# Shaping a minibinder for an archaeal methyltransferase

We started with a 65-residue minibinder that laid its strands and its helix against an archaeal protein, the putative ribosomal RNA large subunit methyltransferase H.

Target sequence: MGSLLFEVAFAFFPNGHHPMEIRWKDWFMVLSIRQRIEEAHSGVHGMGRFTVHAHGVPKEKAMRELIEMYGRRIKARGISIEFHSAKLEPDAYVDRLLTKRGNLILLDEGGEQDDSVAFAKRFEHWQLASDGVHFAIGPAEGWPDHLGLANLQRLSLSCMTFPHELATVLLVEQLYRATEIQRGSGYHKA

Starting design: MKITVTAKAYKEDGKVKVTITFTDDETGKEAVVEVEADNPNVSDSELKEIAEDARLYGEEYADNQ

This is the structural model for those sequences.
């Protein structure tokens, strides 16, 4: 999470009457809003920049913790994570993605698969994209039939099916791994 | 339970400030979340988009409580 100052007022809900406390879910909502503010106006995304997009704030505690852990490690390496509200209809989510400056790559089980070394090589190539790269994980119900998706590059993490929150974890871990391969660290053993 | 979520965004000193208000429709009680970040270049139309996005995040948060 970094050293951010947040102001949160307590709220009472009719049943289960407790002051609203800052929780992991609150941090993702706040971080999503901050990201939205910081990336408004088209000058933020460019060469060496990557954004991972997911539909819906993570609900599972274990998934949130892993996403935060890897997200913290890769933030300084030019890789950000943006959570779009689950209230956004799937077609509207796609419309938003299509407005982003840079190459848009969809996560899709039918996409191109790599082992981790090959993925790291593709990552190096993607770092040279002048407007940066966006990876998008589809809504929990899958990608809608939307004409704007027809010619986009697709990446597969596995031929197996994963819940979208776990797919987010896997993608951010593989991006971290790719950056560690570039650095020559011992994180990847191959 | 019904929670009304509203949001506002405005510029101040090179920052964008976002306020999300959660109102319990039955009691009138309110909770407020404030978020800010530096962005001196945001247009008025972008402020409206940011406020709407903040409202949607707030509704998702309220639904998950």
């Amino acid at each position: 999470m970094g050293s951010l100052l947040f102001e949160v007022a307590f709220a009472f809900f009719p049943n289960g009457h407790h002051p609203m406390e800052i929780r992991w879910k609150d941090w993702f909502m706040v971080l999503s809003i901050r990201q939205r503010i910081e990336e408004a106006h088209s000058g933020v995304h460019g060469m060496g920049r990557f954004t991972v997009h997911a539909h819906g704030v993570p609900k599972e505690k274990a998934m949130r913790e892993l996403i935060e852990m890897y997200g913290r490690r890769i933030k300084a390496r030019g890789i950000s994570i943006e959570f779009h509200s689950a209230k956004l209809e799937p077609d509207a989510y796609v419309d938003r993605l299509l407005t982003k400056r840079g190459n848009l790559i969809l996560l899709d089980e039918g996409g191109e698969q790599d082992d981790s070394v090959a993925f790291a090589k593709r990552f190096e190539h993607w770092q040279l994209a002048s407007d940066g790269v966006h990876f998008a994980i589809g809504p929990a119900e899958g990608w809608p039939d939307h004409l704007g998706l027809a010619n986009l590059q697709r990446l597969s993490l596995s031929c197996m099916t994963f819940p979208h929150e776990l797919a987010t974890v896997l993608l951010v871990e593989q991006l971290y791994r790719a950056t560690e391969i570039q650095r020559g660290s011992g994180y990847h053993k191959a | 339970m019904k929670i009304t979520v509203t949001a506002k965004a405005y510029k101040e000193d090179g920052k964008v400030k976002v306020t999300i208000t959660f109102t319990d429709d039955e009691t009138g009680k309110e909770a407020v979340v404030e978020v800010e970040a530096d962005n001196p270049n945001v247009s008025d139309s972008e402020l409206k988009e940011i406020a709407e996005d903040a409202r949607l995040y707030g509704e998702e948060y309220a639904d998950n409580q």

Every structure and every effect on binding here came from computational prediction, and none was measured.

The binder's Val18, Val35, Ile50 and Ala54 gathered around a hydrophobic patch formed by the target's Ile33 and Ile37. Along the binder's helix, Glu49 and Asp53 paired with target Arg36, while Tyr57 and Glu60 reached the target loop carrying Ser85. Each candidate was made from the best design so far, the parent sequence, and compared with it.

## 1. Positions 18, 37 and 57

The first candidate changed valine 18 to threonine, alanine 37 to leucine and tyrosine 57 to arginine. It ranked far lower. Both strand positions had touched target Ile37, and Tyr57 had rested against target Ile33 and Ser85. No reliable pose emerged, but added polarity, bulk and charge may all have disturbed this largely nonpolar fit.

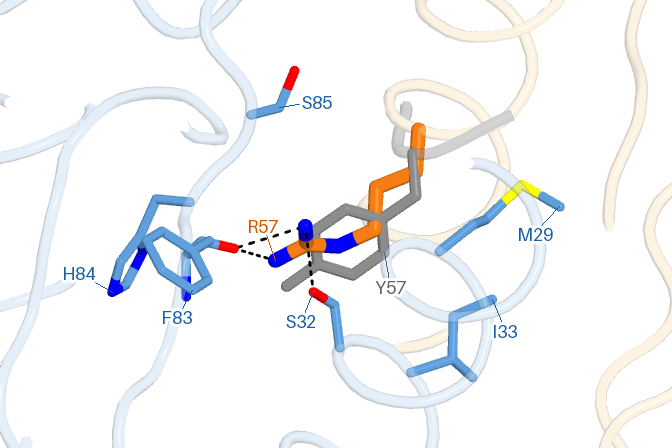
Tyrosine 57 (gray) to arginine (orange), with target Ile33, Phe83 and Ser85 in blue. Each close-up shows one of several predicted models, with close polar atoms joined by dashes; the text counts only contacts that most of the models share.

## 2. Positions 50 and 57

Pairing isoleucine 50 to valine with tyrosine 57 to arginine reduced predicted binding. Ile50 had leaned against target Arg36 and Ile37, and Tyr57 had hydrogen-bonded to the backbone of target Phe83. The new placement was uncertain, though arginine plausibly suited the hydrophobic surface near target Ile33 poorly.

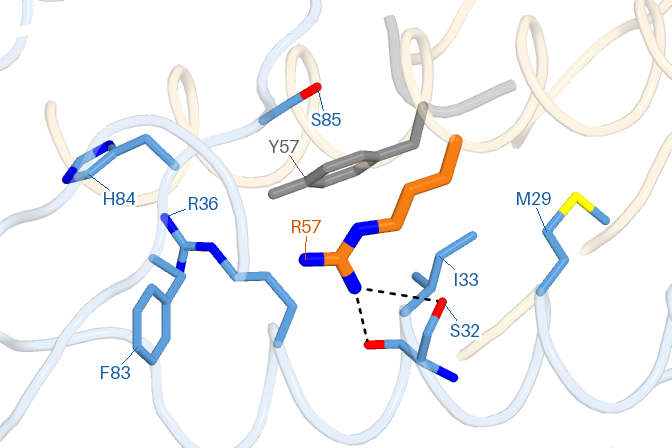
Tyrosine 57 to arginine, beside target Ile33, Arg36 and Ser85.

## 3. Positions 60 and 63

Next came glutamate 60 to lysine and aspartate 63 to isoleucine, and the candidate ranked lower. Glu60 had hydrogen-bonded to the target backbone at Val57 and Ala86, while Asp63 formed a salt bridge with target Lys87. Neither replacement side chain can accept hydrogen bonds, perhaps explaining why no dependable pose remained.

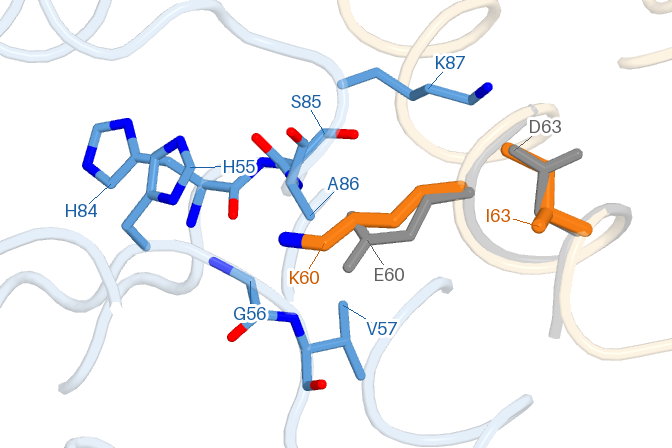
Glutamate 60 to lysine and aspartate 63 to isoleucine, overlaid on the parent's pose near target Val57, Ala86 and Lys87.

## 4. Positions 16, 34 and 50

Valine 16 to phenylalanine, glutamate 34 to lysine and isoleucine 50 to valine were together expected to reduce affinity. Val16 and Ile50 had both met target Ile37, whereas Glu34 had no steady partner. A ring might have crowded that patch, but the pose was too uncertain to tell.

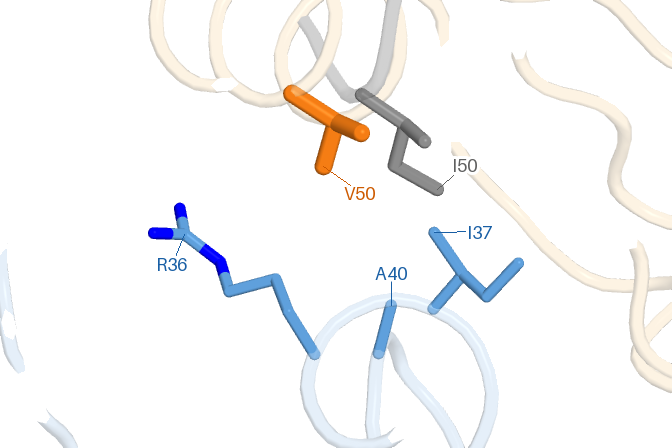
Isoleucine 50 to valine, with target Arg36, Ile37 and Ala40.

## 5. Positions 56 and 57

With leucine 56 to phenylalanine and tyrosine 57 to glutamine, predicted binding was reduced. Leu56 had bonded to target Ser85 through its backbone, which phenylalanine could also supply. Suspicion therefore fell on polar glutamine near target Ile33, although the candidate could not be placed reliably.

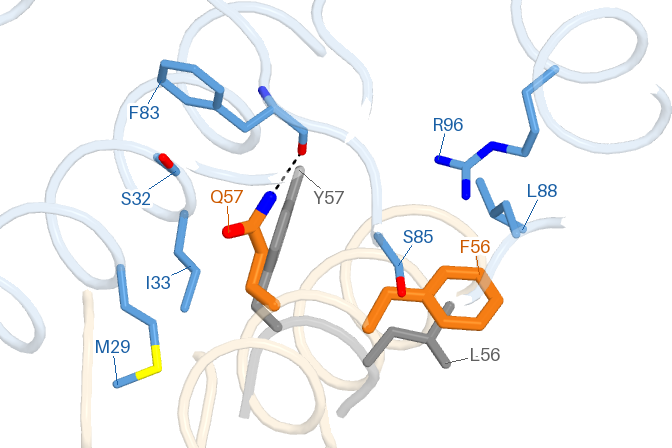
Tyrosine 57 to glutamine and leucine 56 to phenylalanine, near target Ile33, Ser85 and Leu88.

## 6. Positions 41 and 50

Asparagine 41 to leucine and isoleucine 50 to valine left predicted binding essentially unchanged, so the parent sequence stayed. In the binder's loop, leucine kept asparagine's contact with target His41. The shorter Val50 only grazed target Arg36 and Ile37, suggesting that some looseness there was tolerable and that the companion edits had driven the losses in candidates 2 and 4.

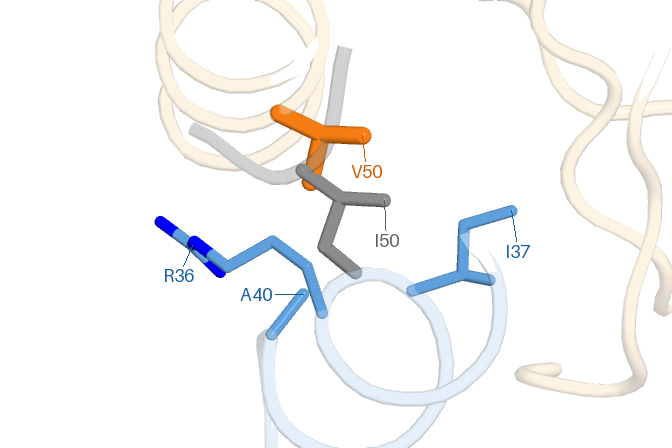
Isoleucine 50 to valine, facing target Arg36, Ile37 and Ala40.

## 7. Positions 1, 32 and 60

This candidate combined methionine 1 to isoleucine, valine 32 to phenylalanine and glutamate 60 to histidine. It ranked lower and lacked a trustworthy pose. Met1 and Val32 had made little or no target contact, so the likeliest cost was the loss of Glu60's hydrogen bonds.

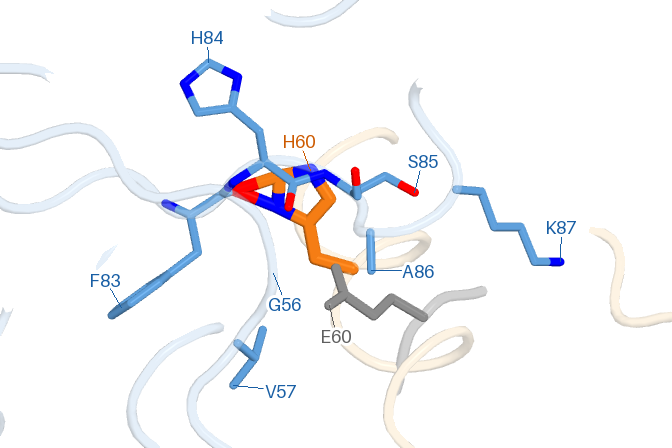
Glutamate 60 to histidine, among target Val57, Ser85 and Ala86.

## 8. Positions 31, 32 and 53

After alanine 31 to serine, valine 32 to tyrosine and aspartate 53 to glutamine, the design ranked about the same, and the edits were not kept. Both strand positions stayed peripheral. Gln53 traded salt bridges with target Arg36 and Arg96 for contact with both and a hydrogen bond to the former, which may have compensated for the missing charge.

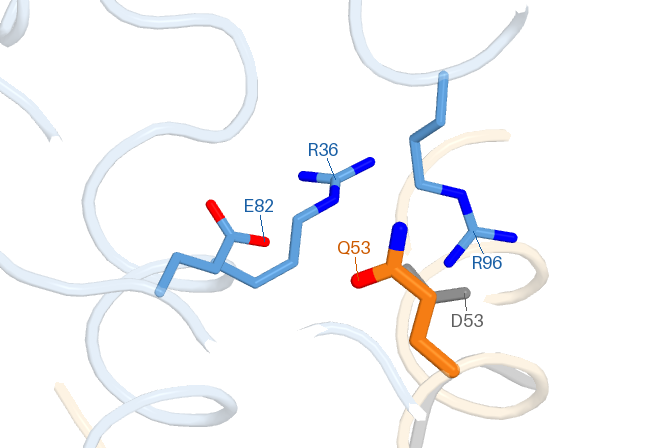
Aspartate 53 to glutamine, with target Arg36 and Arg96.

## 9. Positions 33 and 60

Valine 33 to threonine and glutamate 60 to isoleucine were expected to reduce affinity. The first put a hydroxyl where Val33 had touched target Met29, and the second put hydrocarbon where Glu60 had bonded to the target backbone. Either mismatch could have mattered, and no convincing pose was available to inspect.

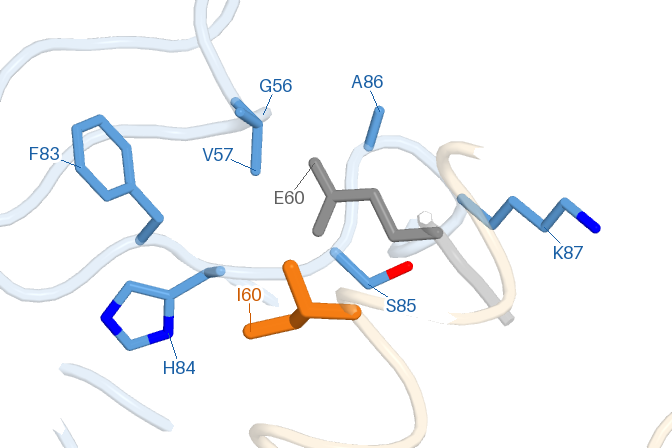
Glutamate 60 to isoleucine, near target Val57, Ser85 and Ala86.

## 10. Positions 49 and 57

With glutamate 49 to aspartate and tyrosine 57 to leucine, the candidate ranked far higher and became the parent sequence. Asp49 lost the salt bridge to target Arg36. Leu57 still met target Ser85 but gave up tyrosine's other contacts, including the hydrogen bond to target Phe83. These losses did not explain the gain. Perhaps a smaller nonpolar side chain let the helix settle more comfortably, but neither edit was tried alone.

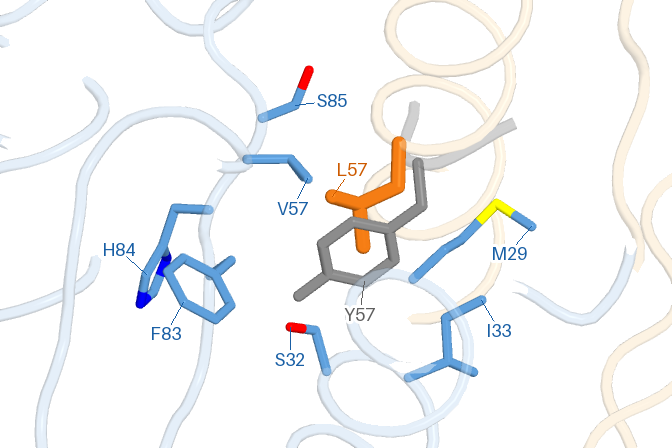
Tyrosine 57 to leucine, beside target Ile33, Phe83 and Ser85.

## 11. Positions 53 and 57

Aspartate 53 to glutamate and leucine 57 to isoleucine reduced predicted binding. Glu53 preserved the salt bridges, and Ile57 even added contact with target Met29, but the binder's Ile20 lost touch with target Ile33. A longer acid, or branching close to the helix backbone, may have nudged the binder out of its seat.

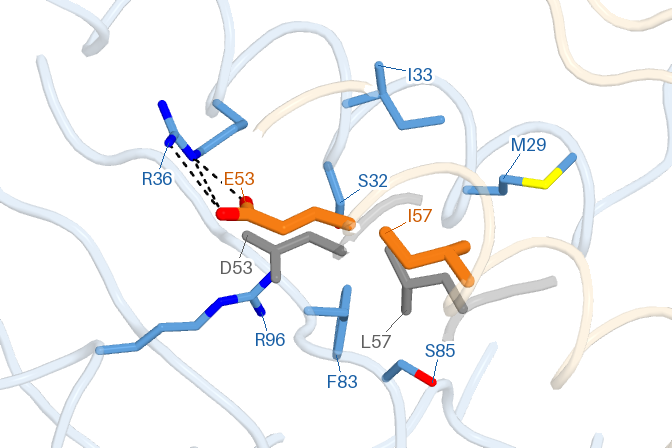
Leucine 57 to isoleucine and aspartate 53 to glutamate, with target Met29, Arg36, Ser85 and Arg96.

## 12. Positions 29, 31 and 64

Lysine 29 to glutamate, alanine 31 to serine and asparagine 64 to arginine were expected to enhance affinity, and all were carried forward. The pose shifted, with the edited strand positions leaving target Phe13 and Phe12, and binder Glu60 releasing target Ser85.

Near the helix end, Asn64 had only brushed target Lys59. The longer arginine lay against target Val57 and Lys59 and hydrogen-bonded to the backbone of target Val57 and Pro58. Those bonds may have outweighed repulsion from the target's own Arg64 nearby, though the gain belonged to the edits as a group.

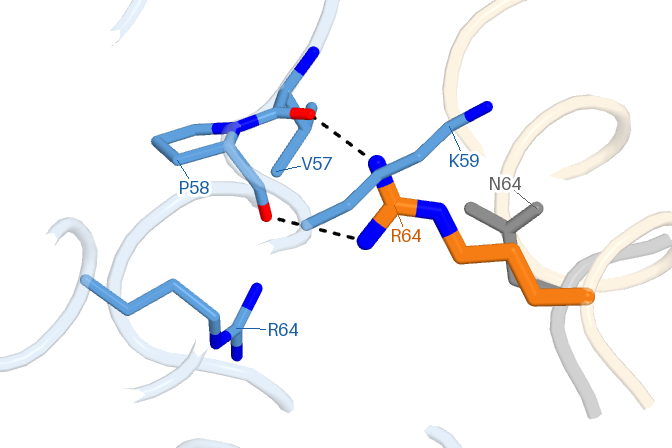
Asparagine 64 to arginine, near target Val57, Pro58, Lys59 and Arg64.

## 13. Positions 46, 53 and 61

Glutamate 46 to glutamine, aspartate 53 to leucine and tyrosine 61 to glutamate sharply reduced predicted binding, leaving the pose unresolved. Glu46 had bonded to the backbone of target His41, Asp53 had paired with target Arg36 and Arg96, and Tyr61 had bonded to target Asp26 and Met29. Leucine offered those arginines no polar partner, and Glu61 may have been repelled by target Asp26.

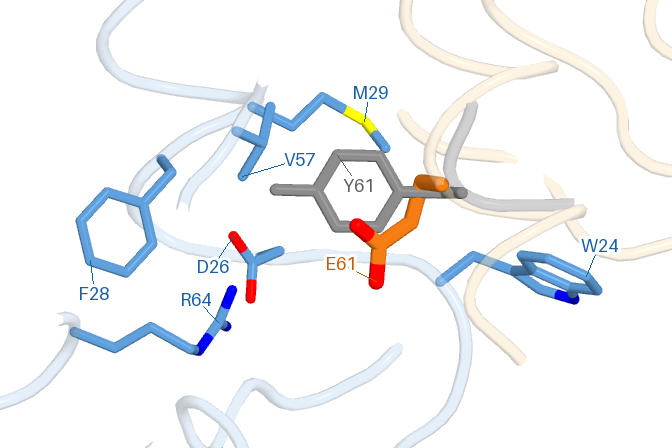
Tyrosine 61 to glutamate, overlaid on the parent's pose near target Trp24, Asp26 and Met29.

## 14. Positions 56 and 61

Leucine 56 to methionine and tyrosine 61 to histidine improved predicted binding, and both entered the parent sequence. Met56 kept leucine's contacts with target Ser85 and Leu88. His61 exchanged tyrosine's hydrogen bonds for one to the backbone of target Arg23, and nestled against target Trp24 and Asp26. Meanwhile, binder Phe22 met target Met29, and binder Glu60 regained its bond to target Ser85. The smaller ring may have allowed a closer fit, but methionine could also have contributed.

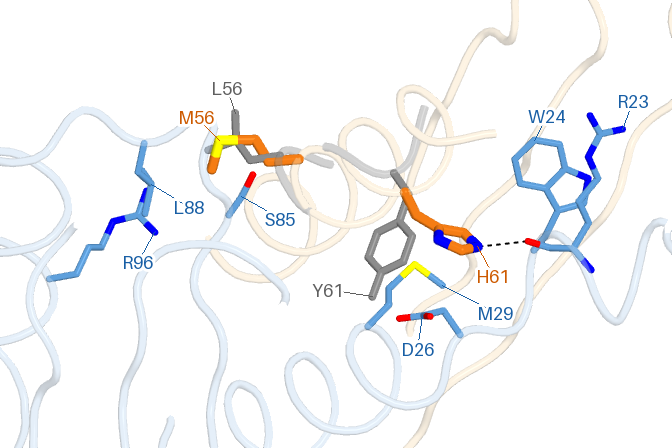
Tyrosine 61 to histidine and leucine 56 to methionine, with target Arg23, Trp24, Asp26 and Leu88.

## 15. Positions 18 and 46

A candidate carrying valine 18 to alanine and glutamate 46 to serine ranked lower. Ala18 scarcely reached target Ile33 and Ile37, which valine had covered, and Ser46 lost the hydrogen bond to target His41. Both side chains appeared too short for their partners.

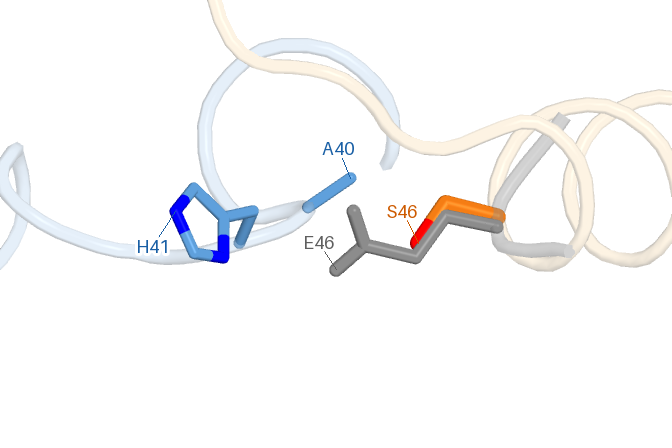
Glutamate 46 to serine, beside target Ala40 and His41.

## What this target wants from a binder

The best design was candidate 14, which also carried the edits of candidates 10 and 12 and ranked far higher than the start.

Final design: MKITVTAKAYKEDGKVKVTITFTDDETGEESVVEVEADNPNVSDSELKDIAEDARMLGEEHADRQ

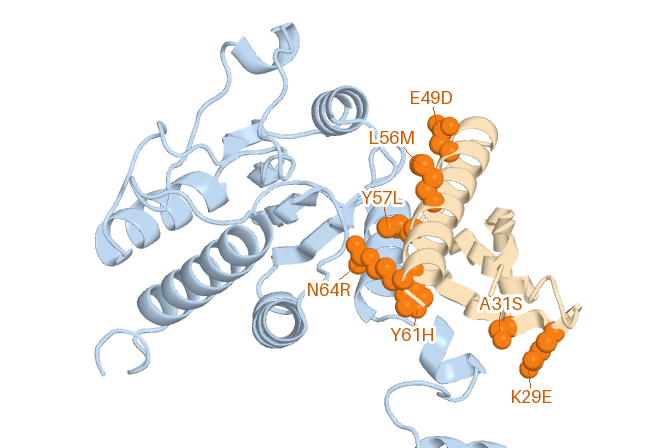
The final complex, with the target pale blue, the binder pale orange and side chains that differ from the start as orange spheres.

The predictions favored a nonpolar binder face, including Val18, Ile20, Phe22, Val35 and Ile50, over target Trp24, Met29, Ile33 and Ile37. Around it, they favored polar anchors: Glu46 reaching target His41, Asp63 paired with target Lys87, and Glu60 bonding to the target backbone. At binder position 53, either aspartate or glutamine appeared to suit the target's arginines.

Along the rest of the helix, the preferred combinations held methionine at 56, leucine at 57, histidine at 61 and arginine at 64, although none was tested alone. The predictions disfavored candidates that replaced Glu60, put arginine or glutamine at 57, shortened positions 18 and 46 together, or combined a nonpolar residue at 53 with an acid at 61.